# Designing an antibody against a DUF433 domain-containing protein

The target is a bacterial DUF433 domain-containing protein, possibly one domain of it. Its binding site spans loops and helices that mix hydrophobic and charged side chains.

Target sequence: MPPKRIVSRPDVMFGKPCFEGTRIPVDLVVEAIAAGEPVEQVLRAYPRLTAADVRVALLYAAEAVRLEVSHPLAGL

Starting antibody Fv: VH: EVQLVESGGGLVQPGGSLRLSCAASGFTFSRSLIHWVRQAPGKGLEWVASILPSKGLTYYADSVKGRFTISADTSKNTAYLQMNSLRAEDTAVYYCARSSDYSSALLFYSFAYWGQGTLVTVSS VL: DIQMTQSPSSLSASVGDRVTITCRASQSVEGVYAWYQQKPGKAPKLLIYSASYLASGVPSRFSGSRSGTDFTLTISSLQPEDFATYYCQQFDLDLEPWTFGQGTKVEIK

This is the structural model for those sequences.
Amino acid sequence: MPPKRIVSRPDVMFGKPCFEGTRIPVDLVVEAIAAGEPVEQVLRAYPRLTAADVRVALLYAAEAVRLEVSHPLAGL
Amino acid sequence: EVQLVESGGGLVQPGGSLRLSCAASGFTFSRSLIHWVRQAPGKGLEWVASILPSKGLTYYADSVKGRFTISADTSKNTAYLQMNSLRAEDTAVYYCARSSDYSSALLFYSFAYWGQGTLVTVSS
Amino acid sequence: DIQMTQSPSSLSASVGDRVTITCRASQSVEGVYAWYQQKPGKAPKLLIYSASYLASGVPSRFSGSRSGTDFTLTISSLQPEDFATYYCQQFDLDLEPWTFGQGTKVEIK
Repeated sequence: MPPKRIVSRPDVMFGKPCFEGTRIPVDLVVEAIAAGEPVEQVLRAYPRLTAADVRVALLYAAEAVRLEVSHPLAGL
Repeated sequence: EVQLVESGGGLVQPGGSLRLSCAASGFTFSRSLIHWVRQAPGKGLEWVASILPSKGLTYYADSVKGRFTISADTSKNTAYLQMNSLRAEDTAVYYCARSSDYSSALLFYSFAYWGQGTLVTVSS
Repeated sequence: DIQMTQSPSSLSASVGDRVTITCRASQSVEGVYAWYQQKPGKAPKLLIYSASYLASGVPSRFSGSRSGTDFTLTISSLQPEDFATYYCQQFDLDLEPWTFGQGTKVEIK
């Protein structure tokens, strides 16, 4: 099954990025993993998600970090 | 330090109106989820309303929809609860609460900081 | 309709006892869960967030856990200052409302 896309809608979960077709915010999943929760525990808490969805959430977070840290001129 | 100070409570007749204020300090107000939670005497906690000021998003419990309005003035770091068409069952201590740091998803949905409450009494 | 049923409604215990309070969601619902302590005349205080994480400044004798729709707060060795009412809370991801349990009053035997 292909991983879910990540979408932001103003009327869903305070405008937070969520897995498409759900109201599960990506940041909840990423922070649970960062706090040391096993993927299996996250999937039990959010049964609509798959391991592929968790991987996509982590990749989404990685890209967000790359964009935030890229200040090409200000801090040089 | 985070501080939330409620004011505006008092005695009001049924059908009346009252405006509560929550003065906030020690955090970035516009990006914090701000809540009103009430507790009737001798009873449990009941969530009333929430606002995210940076996005203008508001949420209400079914028991207060159409009668209460939550708002915020970011220039004054203050949230408000306008209470109209008050009923006896609205009698409670009203707490202002804040979710923790908006950058922490695990804490975002929990009420980490509370004011001391303001009493609203609705009776004739 | 989603409800948080908290049990027991009250309990009496001695200093040093292990105390367990259970909160049950009325159905299996994806959500975020918390526990609060409230002493008479005071505002509630966050103890546990996201089912099992200890809030800042809360003693390690408090712990939270989840098994399916059952959420448990445990005090491993009750202290005199733990004499309070405890509330569980759910934020339902699908409905976005916060729902509190009815509360559990912990009294010294």

Every structure and binding outcome here is computed, not measured. Binder residues are marked HC (heavy chain) or LC (light chain), unmarked residues belong to the target, and numbering is sequential along each chain.

At the start, both chains gather around the target's Met13 and Phe14. The third HC loop also meets Lys16, Asp27, Leu28 and Glu31, while the LC reaches Glu37, Tyr46 and Arg48. Each candidate is made from, and compared with, the best design so far.

## The third loops and their neighbours

Do LC Tyr53 to Trp and LC Leu93 to Tyr tend to improve or spoil binding?

Result: They are predicted to spoil it badly. LC Tyr53 hydrogen-bonds to Glu37, and LC Leu93 nestles among Met13, Ile24, Pro25 and Tyr46. The larger rings may not fit, but the candidate cannot be placed reliably on the target, so its contacts are unknown.

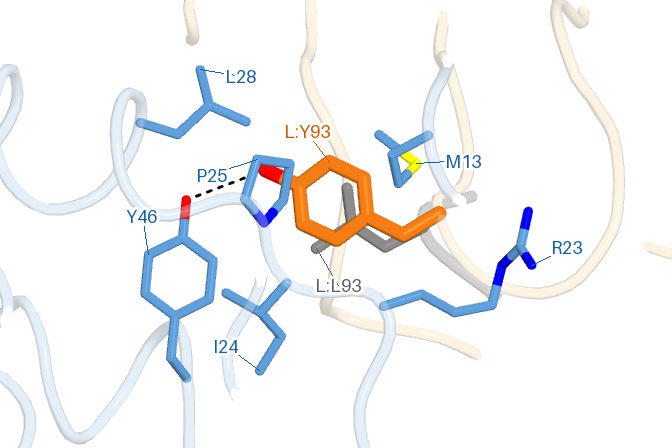
LC Leu93 to Tyr near Met13, Ile24 and Tyr46, with the old side chain gray, the new one orange and target residues blue. Each close-up shows one of several predicted models, with close polar atoms joined by dashes; the text goes by what most predictions agree on, which may be fewer bonds.

What is the predicted effect of HC Ala105 to Ser with HC Tyr109 to Ile?

Result: Negative. The serine gains a hydrogen bond to Asp27 but loses the backbone bond to Glu31. The isoleucine reaches only Phe14, where tyrosine also meets Met13 and Leu28. Either loss could be responsible.

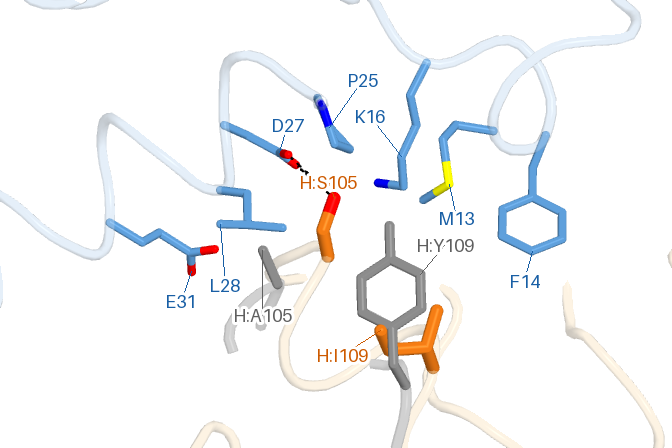
HC Ala105 to Ser and HC Tyr109 to Ile, with Met13, Phe14, Asp27 and Glu31.

Tighter or looser binding after HC Tyr109 to Phe and LC Gly31 to Ala?

Result: Tighter, by prediction, and both swaps are kept. The phenylalanine stays against Met13 and Phe14, hydrophobic neighbours that may prefer a ring without a hydroxyl. Leu28 trades its contacts with HC positions 105 and 109 for one with LC Leu93. LC Ala31 makes no lasting contact but might stiffen its loop, so neither swap can claim the gain alone.

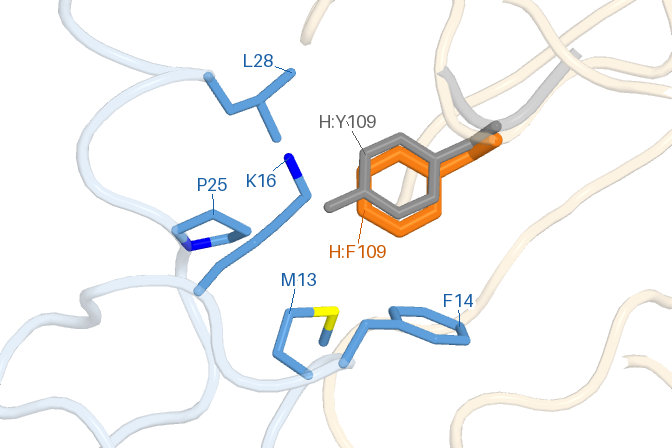
HC Tyr109 to Phe, with Met13, Phe14 and Leu28.

Would the HC Phe108 to Leu candidate bind less well than the best design so far?

Result: Yes, it is expected to bind less well. The phenylalanine lies against both Phe14 and Lys16, whereas leucine reaches only Phe14. A broad, flat ring probably spans the two better.

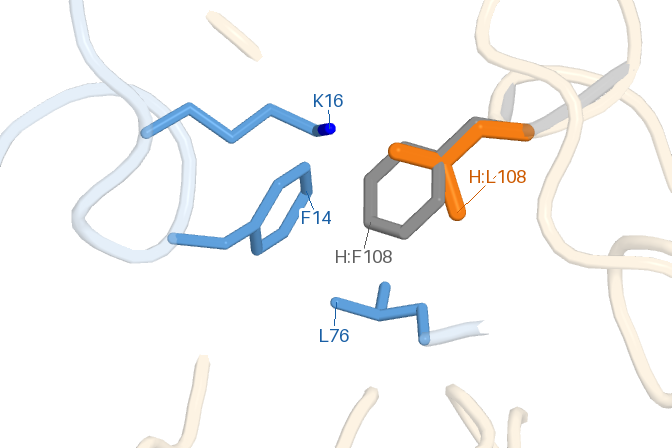
HC Phe108 to Leu, with Phe14 and Lys16.

How would you characterise HC Ala105 to His with LC Leu93 to Ile?

Result: Very unfavourable: predicted binding suffers greatly. No dependable model of the complex emerges. Histidine may crowd the alanine's place beside Asp27 and Glu31, or isoleucine, which branches nearer the backbone, may fit the leucine's hydrophobic patch poorly.

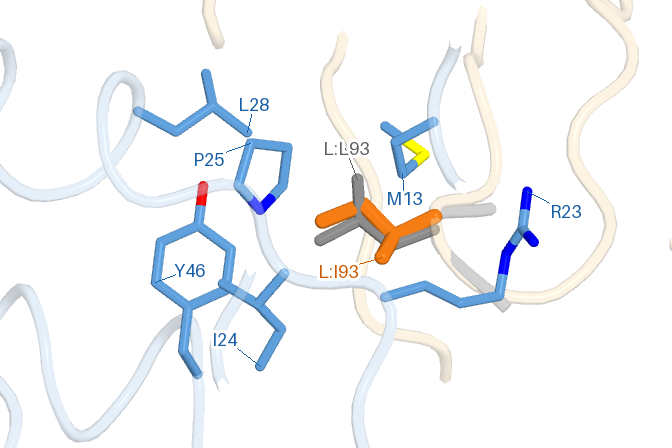
LC Leu93 to Ile, with Met13, Ile24, Pro25 and Tyr46.

## Around Arg48, Met13 and Phe14

After LC Glu30 to Trp and LC Tyr53 to Arg, how well is the antibody predicted to bind?

Result: Probably far less well than before. The swaps remove the acid that pairs with Arg48 and the ring that rests on Ala35 and Glu37. Arginine could in principle pair with Glu37, but the modelled complex is too uncertain to tell.

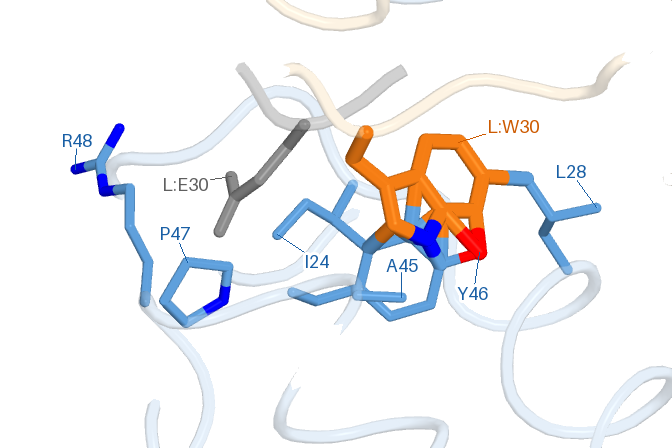
LC Glu30 to Trp, with Tyr46, Pro47 and Arg48.

Do HC Tyr59 to Trp and LC Phe91 to Leu tend to improve or spoil binding?

Result: They severely spoil predicted binding. The tryptophan keeps the tyrosine's contact with Phe14, but LC Leu91 lets go of Met13 and Phe14, and LC Leu93 loses Ile24 and Leu28. This suggests that the LC ring matters, although the paired swaps leave the blame uncertain.

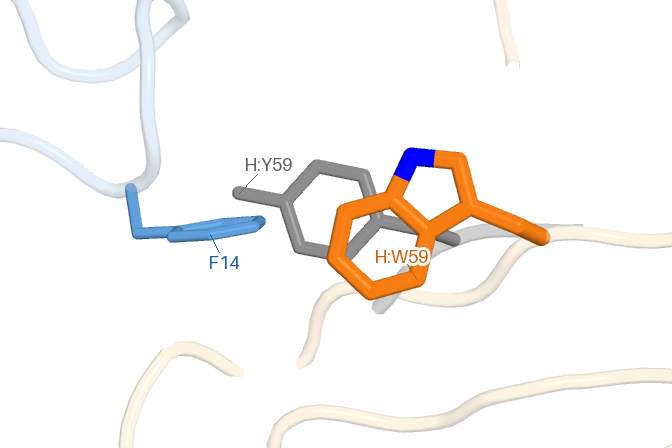
HC Tyr59 to Trp, with Phe14.

What is the predicted effect of LC Leu93 to Tyr alone?

Result: Strongly negative. The leucine touches Met13, Ile24, Pro25, Leu28 and Tyr46, while tyrosine meets only Met13 and Arg23 in a shifted complex. The patch seems to suit leucine's size and shape, and this swap may also explain the earlier loss when it was paired with LC Tyr53 to Trp.

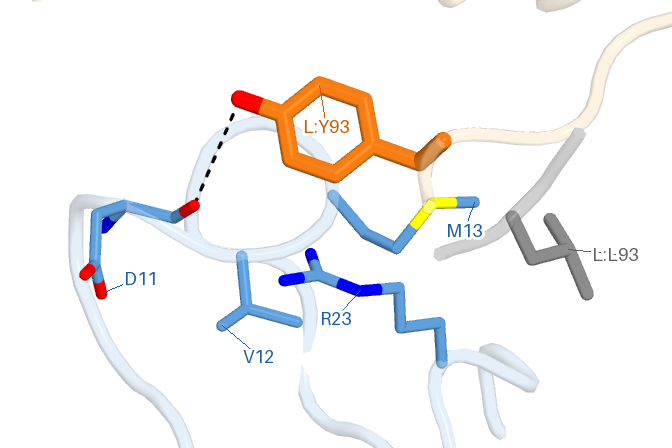
LC Leu93 to Tyr, with the old binder laid onto the new pose beside Met13 and Arg23.

Tighter or looser binding after LC Glu30 to Tyr?

Result: Looser, as modelled. The glutamate forms a salt bridge with Arg48 and a hydrogen bond to its backbone. Tyrosine still leans on Pro47 and Arg48 but makes neither bond and loses Ile24 and Tyr46. Bulk appears to be a poor substitute for the matching charge.

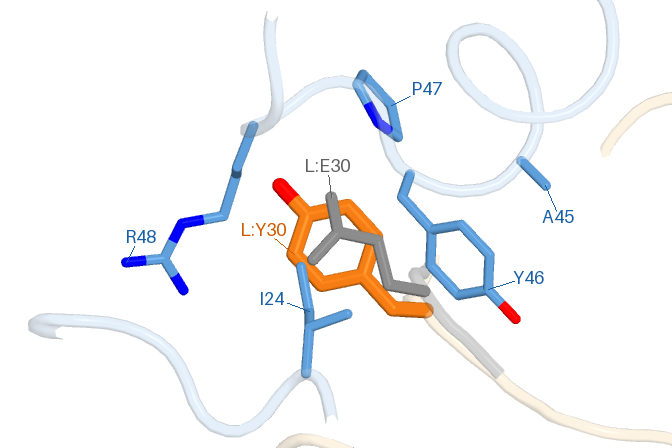
LC Glu30 to Tyr, with Tyr46, Pro47 and Arg48.

Would LC Phe91 to Arg bind less well than the best design so far?

Result: Yes, far less well in the prediction. Arginine keeps Phe14 but loses Met13, and nearby LC Leu93 comes away from Met13, Pro25 and Leu28. As with leucine here, losing the ring seems to unsettle the hydrophobic cluster, and the charge may add to the cost.

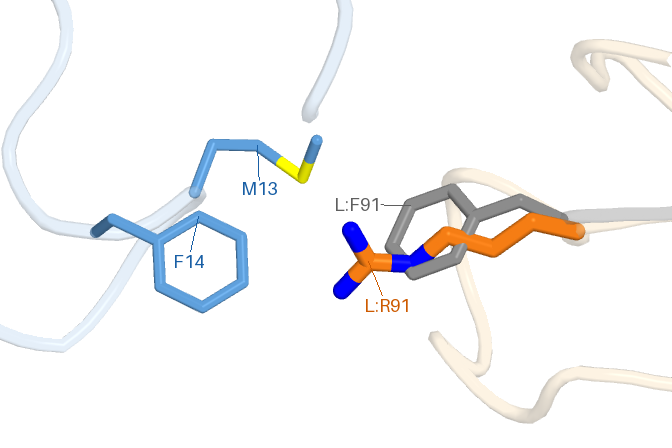
LC Phe91 to Arg, with Met13 and Phe14.

## The acidic stretch and the flanking loops

How would you characterise HC Ser104 to His with LC Tyr53 to Leu?

Result: Unfavourable: computed binding suffers. HC position 104 only grazes Glu31 with either side chain. LC Leu53 keeps Ala35 but loses both the contact and the hydrogen bond with Glu37, which makes it the likelier cause.

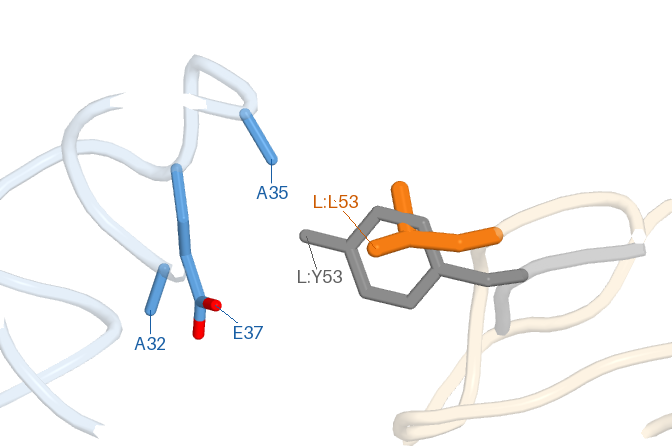
LC Tyr53 to Leu, with Ala32, Ala35 and Glu37.

After HC Tyr102 to Ser and HC Ala105 to Ser, how well is the antibody expected to bind?

Result: Probably less well than before. HC Ser102 gives up the tyrosine's contact with Lys16. HC Ser105 hydrogen-bonds to Asp27 and leaves Glu31, which bonds to HC Ser104 instead, while LC Phe91 loses Phe14. The new polar bonds apparently do not repay the lost packing.

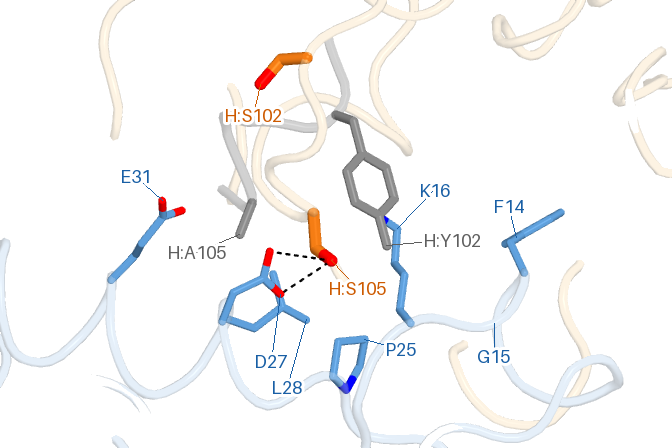
HC Ala105 to Ser and HC Tyr102 to Ser, with Lys16, Asp27 and Glu31.

Do LC Glu30 to Trp and LC Phe91 to Ile tend to improve or spoil binding?

Result: They are predicted to spoil it greatly. The new contacts cannot be read with confidence. Both the charge partner of Arg48 and a ring against Met13 and Phe14 are gone, at positions already sensitive to single swaps.

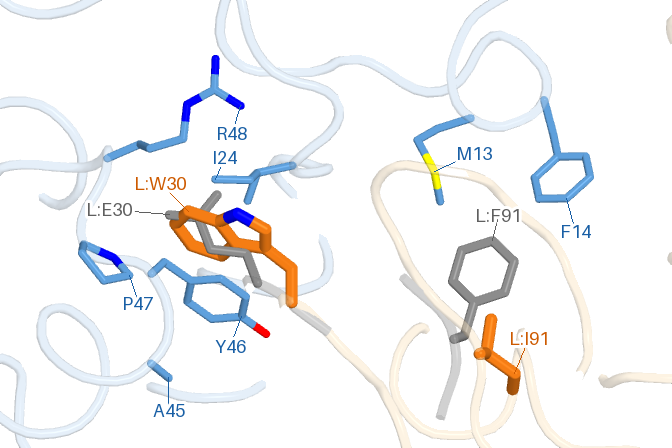
LC Glu30 to Trp and LC Phe91 to Ile, with Met13, Phe14 and Arg48.

## Along the third HC loop

What is the predicted effect of HC Asp101 to Glu with HC Ala112 to Asp?

Result: Positive, and both swaps carry forward. Neither position holds a contact with the target before or after, though HC Phe109 now reaches Leu28. A change in loop shape is plausible, but the contacts do not show which swap helps or how.

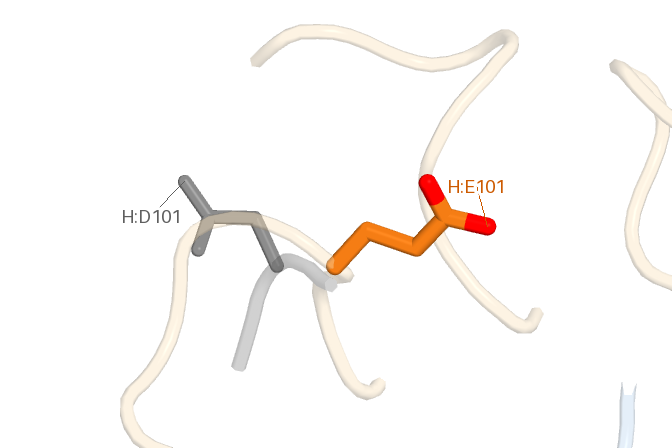
HC Asp101 to Glu, with no target residue close enough to draw.

Tighter or looser binding after HC Phe108 to Glu?

Result: Looser, by prediction. The glutamate gains a salt bridge with Lys16, but gives up Phe14 and sits near the like charge of Asp27. LC Phe91 also loses Phe14. Since leucine falls short here too, the ring's packing seems worth more than the charge pair.

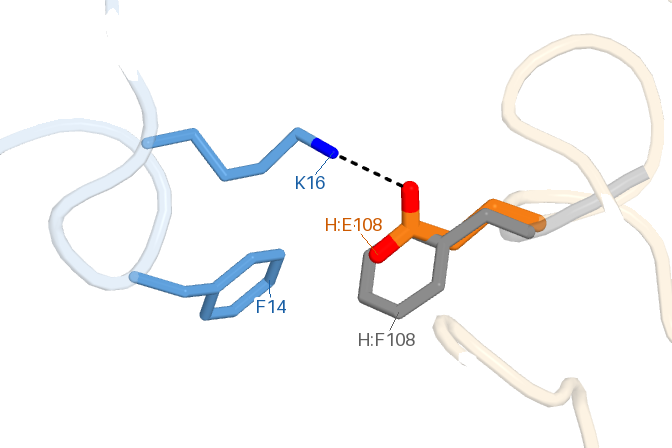
HC Phe108 to Glu, with Phe14 and Lys16.

Would HC Ala105 to Ser with LC Ala31 to Gly bind less well than the best design so far?

Result: Yes, modelled binding is weaker. The serine hydrogen-bonds to Lys16 and Asp27 and keeps the backbone bond to Glu31. Some packing is gained elsewhere, but HC Phe109 loses Leu28, LC Leu93 loses Pro25 and LC Trp98 loses Phe14. Either the serine or the restored, flexible glycine could be responsible.

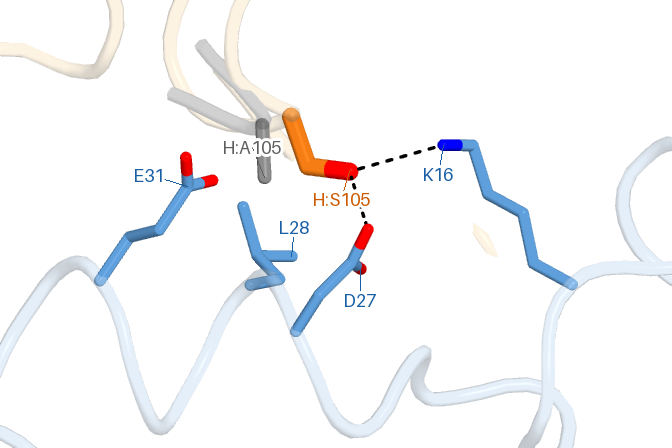
HC Ala105 to Ser, with Lys16, Asp27, Leu28 and Glu31.

## The third LC loop and the target helix

How would you characterise LC Pro97 to Val?

Result: Favourable: predicted binding improves, and the swap is kept. Neither residue touches the target steadily, and LC Leu93 even loses its backbone hydrogen bond to Arg23. The contacts do not explain the gain, though removing proline may let the loop settle differently.

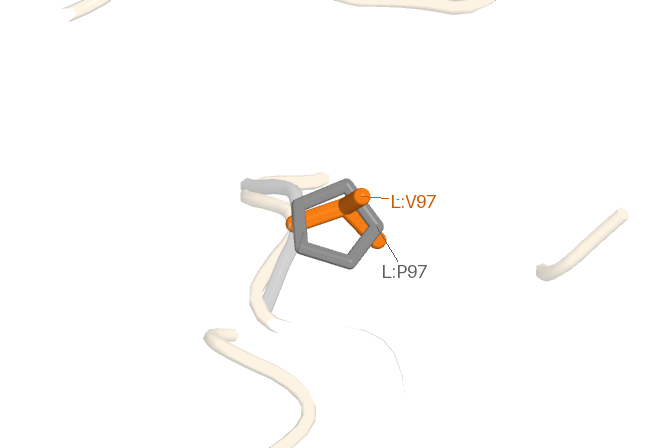
LC Pro97 to Val, with no target residue close enough to draw.

After HC Leu106 to Asn and LC Tyr53 to Leu, how well is the antibody predicted to bind?

Result: Probably far less well than before. The asparagine trades packing against Glu31 and Ala32 for hydrogen bonds to Glu31 and a contact with Leu28. LC Leu53 loses Glu37 and only brushes Ala35. Together the swaps may leave this end of the helix poorly covered.

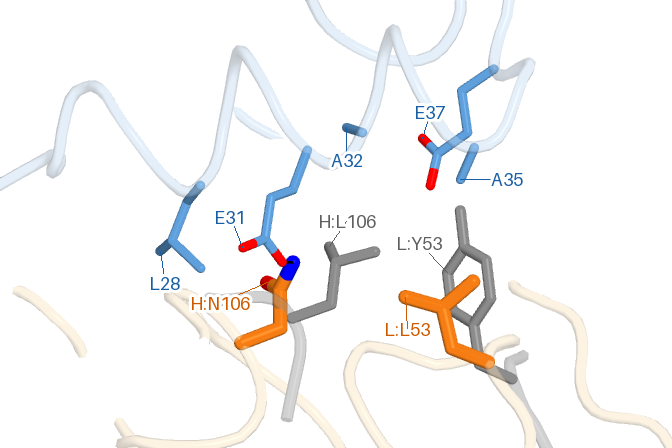
HC Leu106 to Asn and LC Tyr53 to Leu, with Glu31, Ala32, Ala35 and Glu37.

## The whole interface

The best design overall carries HC Asp101 to Glu, HC Tyr109 to Phe, HC Ala112 to Asp, LC Gly31 to Ala and LC Pro97 to Val. It is predicted to bind far better than the start, with a confidently modelled interface.

Final sequence: VH: EVQLVESGGGLVQPGGSLRLSCAASGFTFSRSLIHWVRQAPGKGLEWVASILPSKGLTYYADSVKGRFTISADTSKNTAYLQMNSLRAEDTAVYYCARSSEYSSALLFFSFDYWGQGTLVTVSS VL: DIQMTQSPSSLSASVGDRVTITCRASQSVEAVYAWYQQKPGKAPKLLIYSASYLASGVPSRFSGSRSGTDFTLTISSLQPEDFATYYCQQFDLDLEVWTFGQGTKVEIK

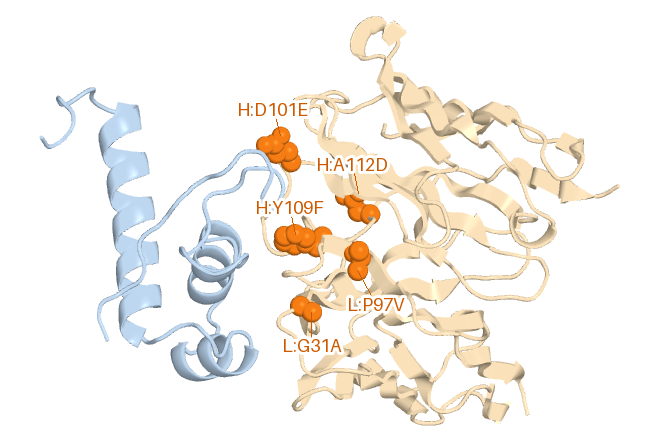
The final complex, with the target pale blue, the binder pale orange and the side chains that differ from the start as orange spheres.

The predictions favour a hydrophobic enclosure for Met13 and Phe14, with phenylalanine at HC 108, HC 109 and LC 91, and leucine at LC 93. Around it they favour matched polar partners: LC Glu30 for Arg48 and, judging from paired swaps only, LC Tyr53 for Glu37. Paired swaps likewise point to small HC Ala105 and hydrophobic HC Leu106 against the helix.

They disfavour removing the central rings, putting charges in their place, enlarging LC Leu93 or trading packing for extra hydrogen bonds. Every gain includes a swap at a loop position with little or no target contact, so the predictions favour keeping the contact chemistry and varying the residues that support it.